Single-residue changes in a minibinder against a DUF4019 protein

The target was a DUF4019 domain-containing protein from Alphaproteobacteria. Its site combined an exposed strand edge with a neighbouring, largely hydrophobic helical surface. All structures and outcomes described here were computed predictions for the binding interface, not measurements.

Target sequence: MQRRRVLGLLAGFGLAACSMPDMAGDAERATEAQALYAYLVEGRDDALLARMSSINAPEAVRAQLPMIRTIAPAGPPPEPKPLGWRSDAGTNGQRYTLAQEYEYPDRFVRTDTTFLKEGAVWKVESFNVNARIKPAGAPEAAAPAAPV

Starting 81-residue minibinder: QRYNPFSASIELLSEDGKEIEATLFNDEGEVDEDGNPLYGLILYYEDKNGEEREVDLPPFPFPSSEDFDKLLALLREIINQ

In silico complex, binder last:
Amino acid sequence: MQRRRVLGLLAGFGLAACSMPDMAGDAERATEAQALYAYLVEGRDDALLARMSSINAPEAVRAQLPMIRTIAPAGPPPEPKPLGWRSDAGTNGQRYTLAQEYEYPDRFVRTDTTFLKEGAVWKVESFNVNARIKPAGAPEAAAPAAPV
Amino acid sequence: QRYNPFSASIELLSEDGKEIEATLFNDEGEVDEDGNPLYGLILYYEDKNGEEREVDLPPFPFPSSEDFDKLLALLREIINQ
């Protein structure tokens, strides 16, 4: 109990682990989720599929990748902002879900990655991508706005 | 029941900052005459009167970034009309 009486305890709120809500969570899962997004953007479909849980039909996942890739901007992804995580344990296994946000000049891309523990390794059960398009700063083709 | 572990959605912001959502999906087995996947789109937005609107487009091929740019231009025309 007295192992960690440094400043971290001053920030604690009486939780048993002296933990605070943090948006990043498990660093290894965050790194793997970031890598999955990179595989998607780079068109490395076989690398992406190799991370999938065995419950995923590979043909079904592969069929979705071209559409998802077109909503994610090309080029090296920026460093994501963590948006939160959740850990679940149940009779159907252990799951870990996290959200990350990539900011681009014209959009935000959010990923939601759910990992399922298969034996000693975490595999991807689901990977959802949302593109939130920013308003055009100087729209050439957009209708004139009258925001008054 | 339709479960897709991979999904995509697009959120647009209007000029006044209201959110507009498009959900893209491929139902298993929908293909065109050449075997290319067909994608559906459902657009949800709030009109100028605050009423929620839904536009359900018929299935279409969606294979490239050029088709995506055309889709964005169409969505912007719809929400500004």

The binder's first strand and the loop before it paired with the target backbone from Phe127 to Ile133. Binder Phe6 sat among target Met52, Val61, Ile68 and Phe127, while binder Tyr39 and Phe62 covered target Met67. Each trial made one change to the running best, initially this design.

Where R2Y was made, predicted affinity was preserved. In the binder's N-terminal loop, Arg2 had no stable partner, whereas tyrosine reached target Ile55. Binder Asn4 meanwhile left target Gln64, possibly offsetting the gain. The change was not kept.

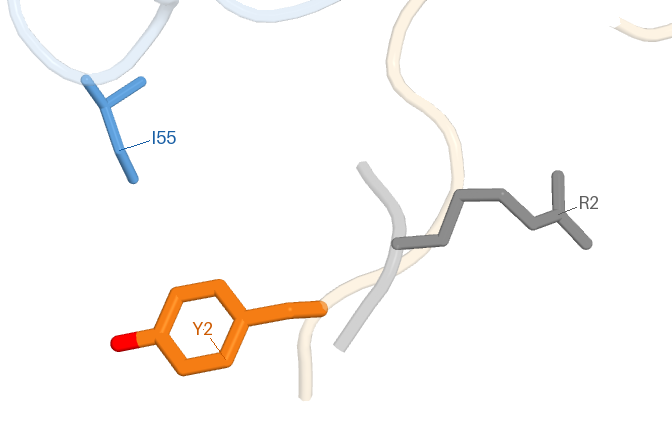
R2Y near target Ile55, with the old binder overlaid on the new pose, the old side chain gray, the new one orange and the target blue. The close-ups each come from a single predicted structure, whose polar contacts are dashed; only those that persist from model to model count as bonds in the text.

With P63S, predicted binding improved greatly over the running best, and the change was carried forward. Binder loop residue Pro63 had made no lasting contact, and serine only grazed target Thr70, too little to explain the gain. Removing proline's rigid ring may have let the binder settle differently: its Asn4 gained a backbone hydrogen bond to target Asn128, and its Phe6 exchanged target Leu48 and Leu65 for Asn56 and Glu125.

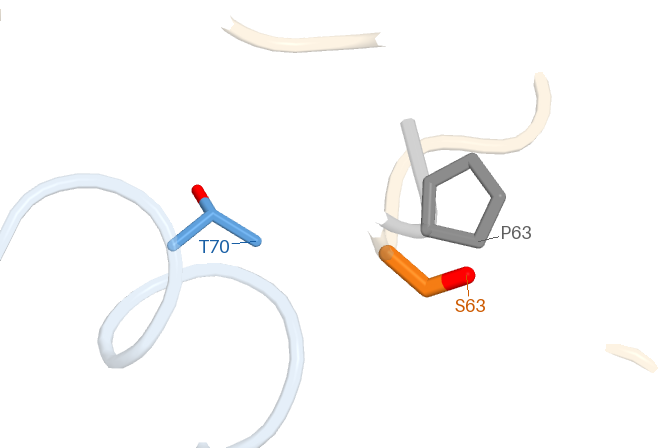
P63S beside target Thr70.

On this new background, the R2Y variant's modelled grip was no tighter or looser than before. This time neither side chain engaged the target, suggesting that the earlier contact with target Ile55 was marginal. Arginine stayed.

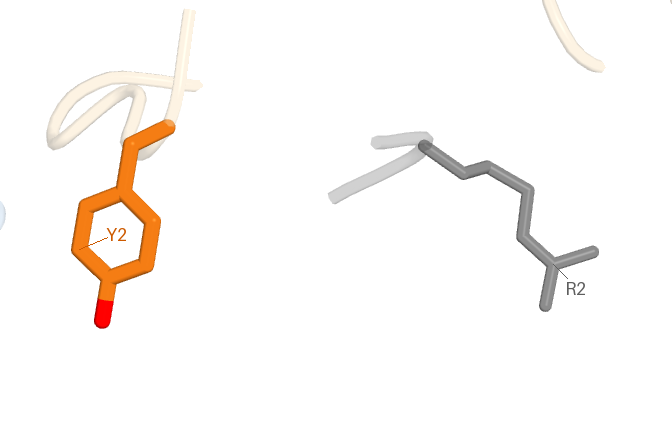
R2Y with the old binder overlaid on the new pose and no target residue near enough to draw.

In this binder, Y44D did not appreciably alter predicted binding and was set aside. Tyr44, on the binder's third strand, had brushed target Arg3. Aspartate formed no stable contact despite its complementary charge.

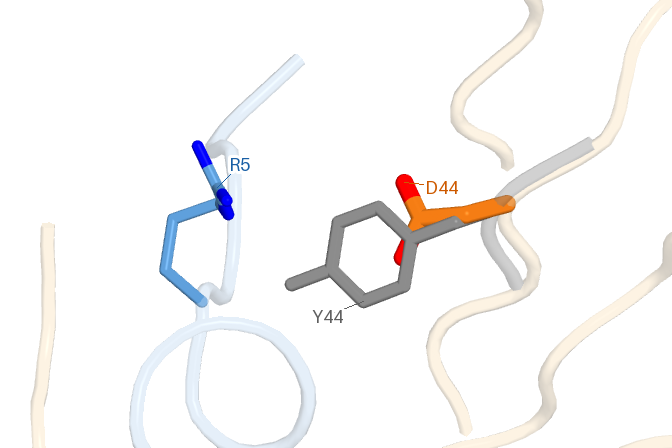
Y44D with target Arg5.

Where F68Y was made, computed affinity was maintained. Both rings, projecting from the binder's helix, rested against target Ile71 and Arg107, and the tyrosine added a hydrogen bond to Arg107. That bond may only have replaced bonds to water, and phenylalanine was retained.

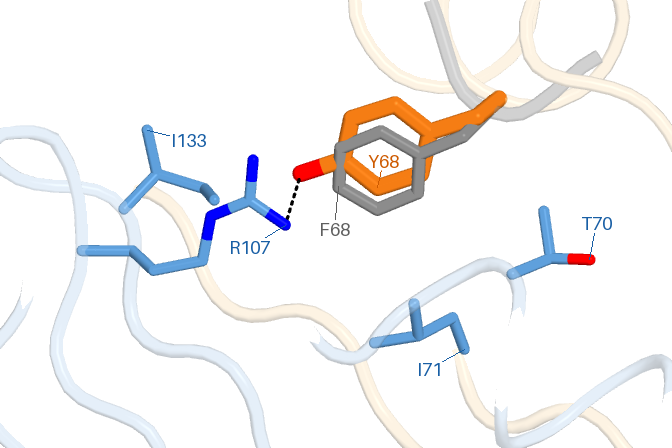
F68Y among target Thr70, Ile71, Arg107 and Ile133.

With Y39F, predicted binding held steady versus the running best. Removing the hydroxyl cost this binder loop residue its hydrogen bond to the backbone of target Ala63, but the ring stayed on Met67 and also met Gln64 as the pose shifted. The bond therefore appeared dispensable, though the change was not adopted.

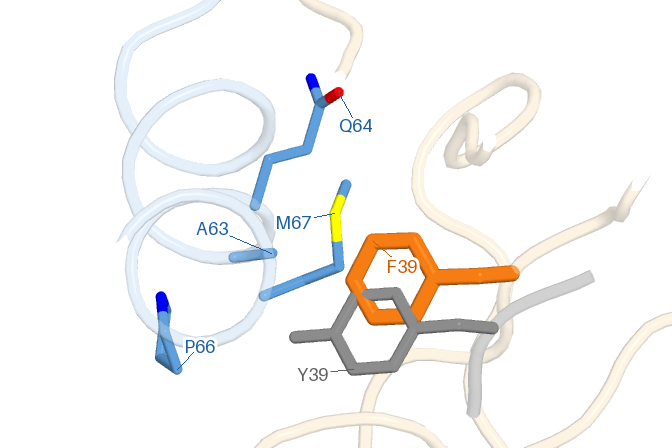
Y39F with target Ala63, Gln64, Pro66 and Met67.

The E46R variant's expected grip was about the same as before. Neither glutamate nor arginine at this third-strand binder position held a target residue, which probably explained the tolerance of a charge reversal. Glutamate remained.

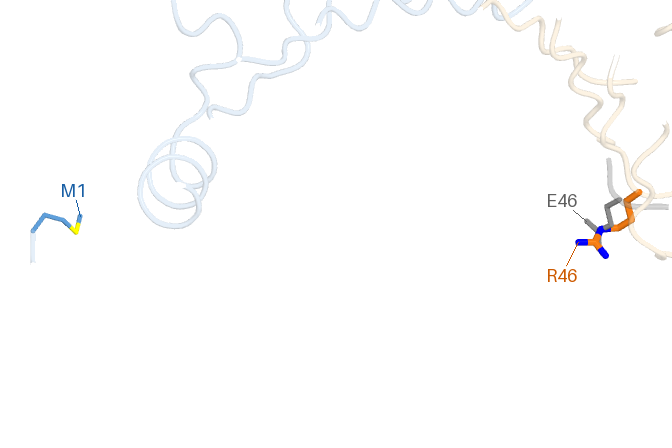
E46R with target Met1.

In this binder, F62V reduced predicted binding and was discarded. The binder's loop residue Phe62 had spanned target Met67 and Thr70, whereas valine reached only Thr70. Valine is also hydrophobic, so the loss most likely reflected its shorter reach and smaller surface.

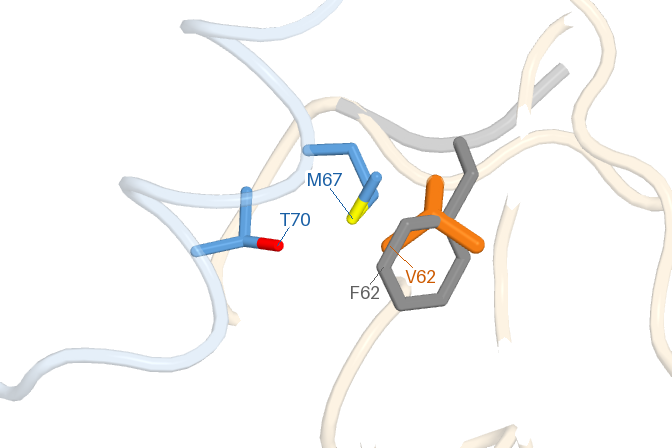
F62V beside target Met67 and Thr70.

Where E51D was made, modelled affinity was essentially unchanged. This position on the binder's fourth strand kept its charge and had no regular target partner at either side-chain length. The change was dropped.

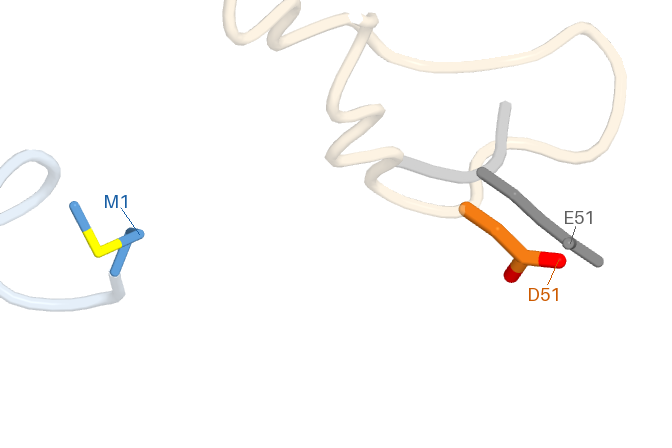
E51D with target Met1.

With I10L, computed binding stayed level with the running best. On the binder's pairing strand, Ile10 had lain against target Ile71 and Ile133, while leucine lay against Ala131 and Ile133. One hydrophobic contact apparently substituted for another, and isoleucine was kept.

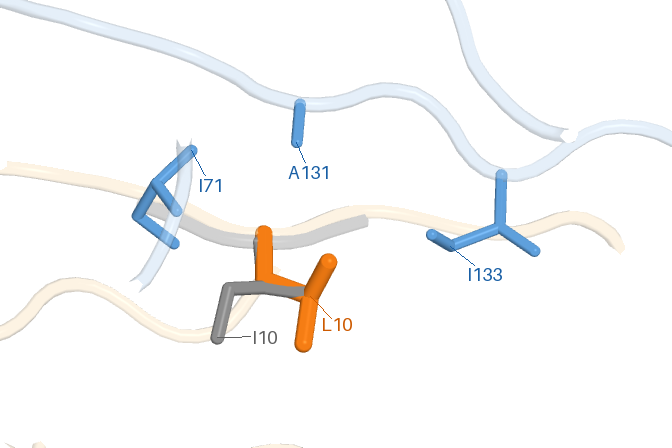
I10L among target Ile71, Ala131 and Ile133.

The N26S variant's predicted grip was tighter than before, and it became the running best. Binder loop residue Asn26 had shared a backbone hydrogen bond with target Gln64, whereas serine nestled against that residue. Gln64 also gained hydrogen bonds with binder Asn4 and Phe6, the latter involving backbone. The benefit may have come from this rearrangement around the glutamine, whose amide can both donate and accept hydrogen bonds.

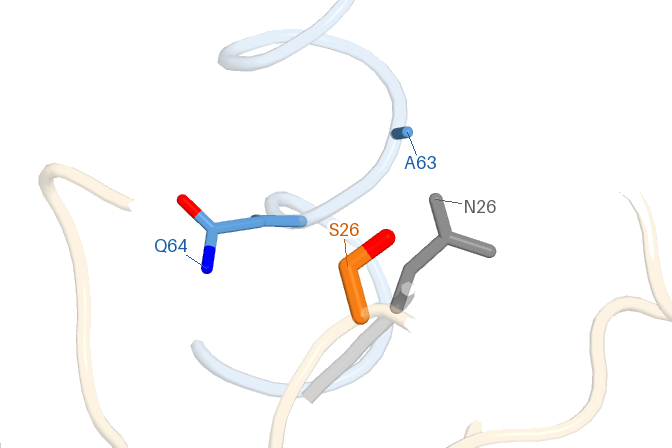
N26S beside target Ala63 and Gln64.

In this binder, F62K sharply reduced predicted binding and was rejected. Binder Phe62 had by now covered target Met67, Thr70 and Ile71, with a backbone hydrogen bond to Thr70. Lysine kept none of these contacts, probably because burying its charge against a mostly nonpolar surface was too costly.

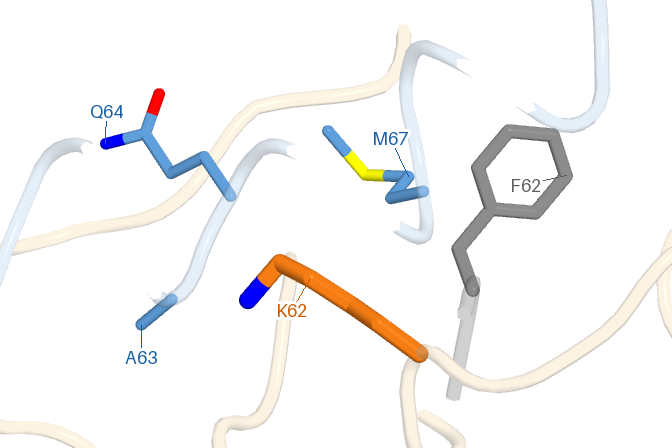
F62K with target Ala63, Gln64 and Met67, the old binder overlaid on the new pose.

Where S26L was made, expected affinity was preserved, and serine stayed. Leucine in this binder loop maintained the contact with target Gln64 and added Ala63. Serine's earlier advantage thus seemed to owe less to its small size or hydroxyl than to a way of meeting Gln64 that leucine shared and asparagine did not.

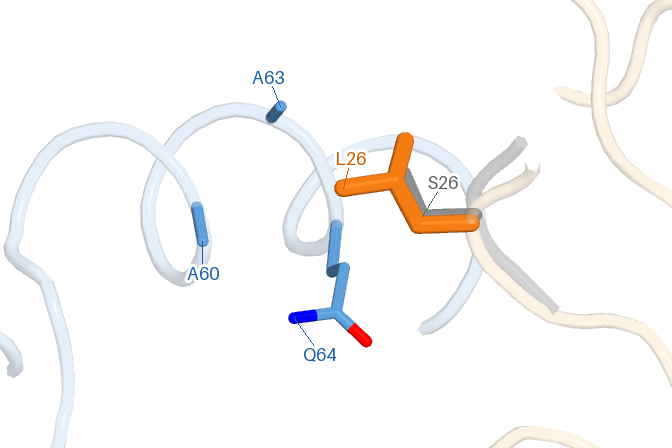
S26L near target Ala60, Ala63 and Gln64.

With S63R, modelled binding held steady, and the change was not kept. Both side chains in this binder loop only skimmed target Pro66 and Thr70. That such different residues performed alike supported the inference that removing proline had been what mattered.

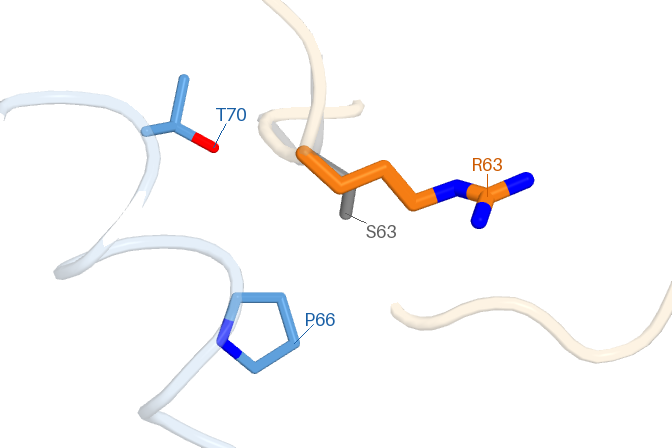
S63R beside target Pro66 and Thr70.

The E21D variant's computed grip was looser than before, so glutamate was retained. Glu21, on the binder's second strand, had formed a salt bridge with target Arg5. Aspartate lost it and made only glancing contact with target Asn130. With the same charge but one methylene fewer, it was probably too short to reach the arginine.

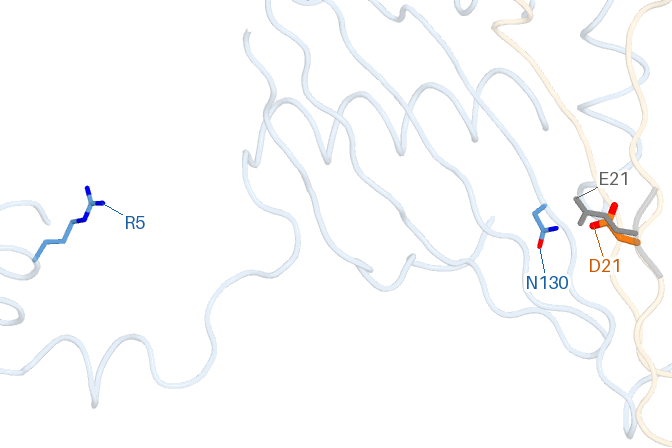
E21D with target Arg5 and Asn130.

In this binder, E54F left predicted binding about the same and was not adopted. Neither residue at this fourth-strand position engaged the target consistently, so the added aromatic surface apparently had nothing to cover.

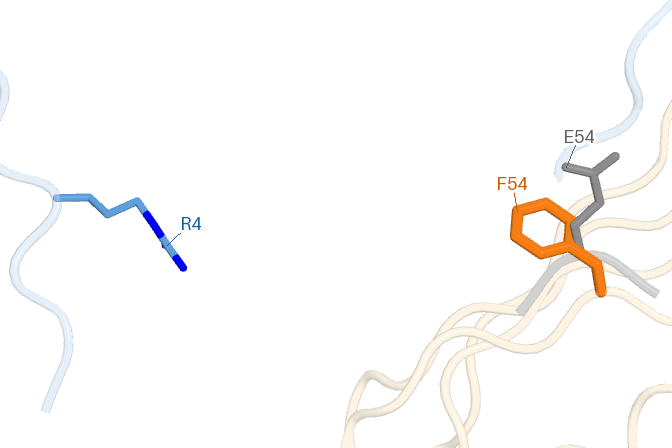
E54F with target Arg4.

Where N4L was made, predicted affinity was maintained, and asparagine stayed. Leucine in the binder's N-terminal loop could not reproduce the hydrogen bond to target Gln64 and scarcely met it. Binder Phe6 also lost its bond to Gln64, suggesting that neither bond was essential.

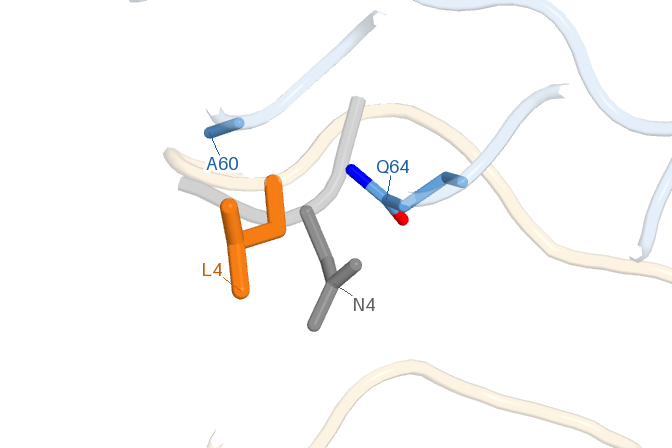
N4L near target Ala60 and Gln64.

The best design overall carried P63S and N26S. It was predicted to bind far better than the start, with a confidently modelled interface.

Final sequence: QRYNPFSASIELLSEDGKEIEATLFSDEGEVDEDGNPLYGLILYYEDKNGEEREVDLPPFPFSSSEDFDKLLALLREIINQ

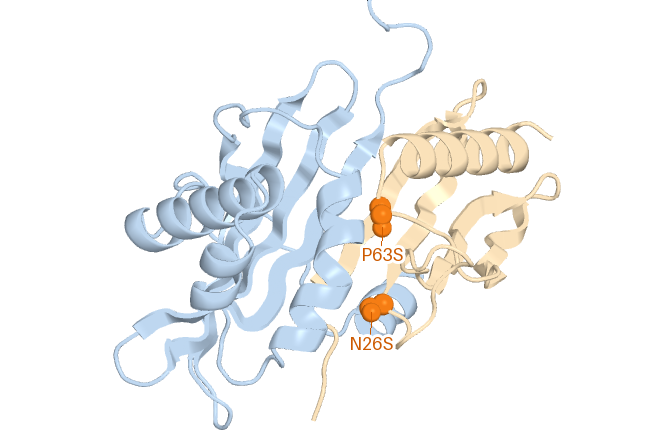
The final complex, with the target pale blue, the binder pale orange and the side chains that differ from the start as orange spheres.

The predictions favored a binder that paired a strand with target Phe127 to Ile133 and laid nonpolar side chains over the adjacent surface. Binder Phe6, Ala8, Ile10 and Leu12 supplied that packing, although only position 10 was varied, and it accepted leucine. The clearest side-chain preferences were a large hydrophobic ring at binder position 62, over target Met67, Thr70 and Ile71, and an acid at position 21 long enough to reach target Arg5. Either phenylalanine or tyrosine served at binder positions 39 and 68.

In the binder's loops, the predictions favored serine or arginine over proline at 63, and serine or leucine over asparagine at 26. They argued against shrinking or charging position 62 and against shortening Glu21. Changes at the peripheral binder positions 2, 44, 46, 51 and 54 offered no predicted benefit.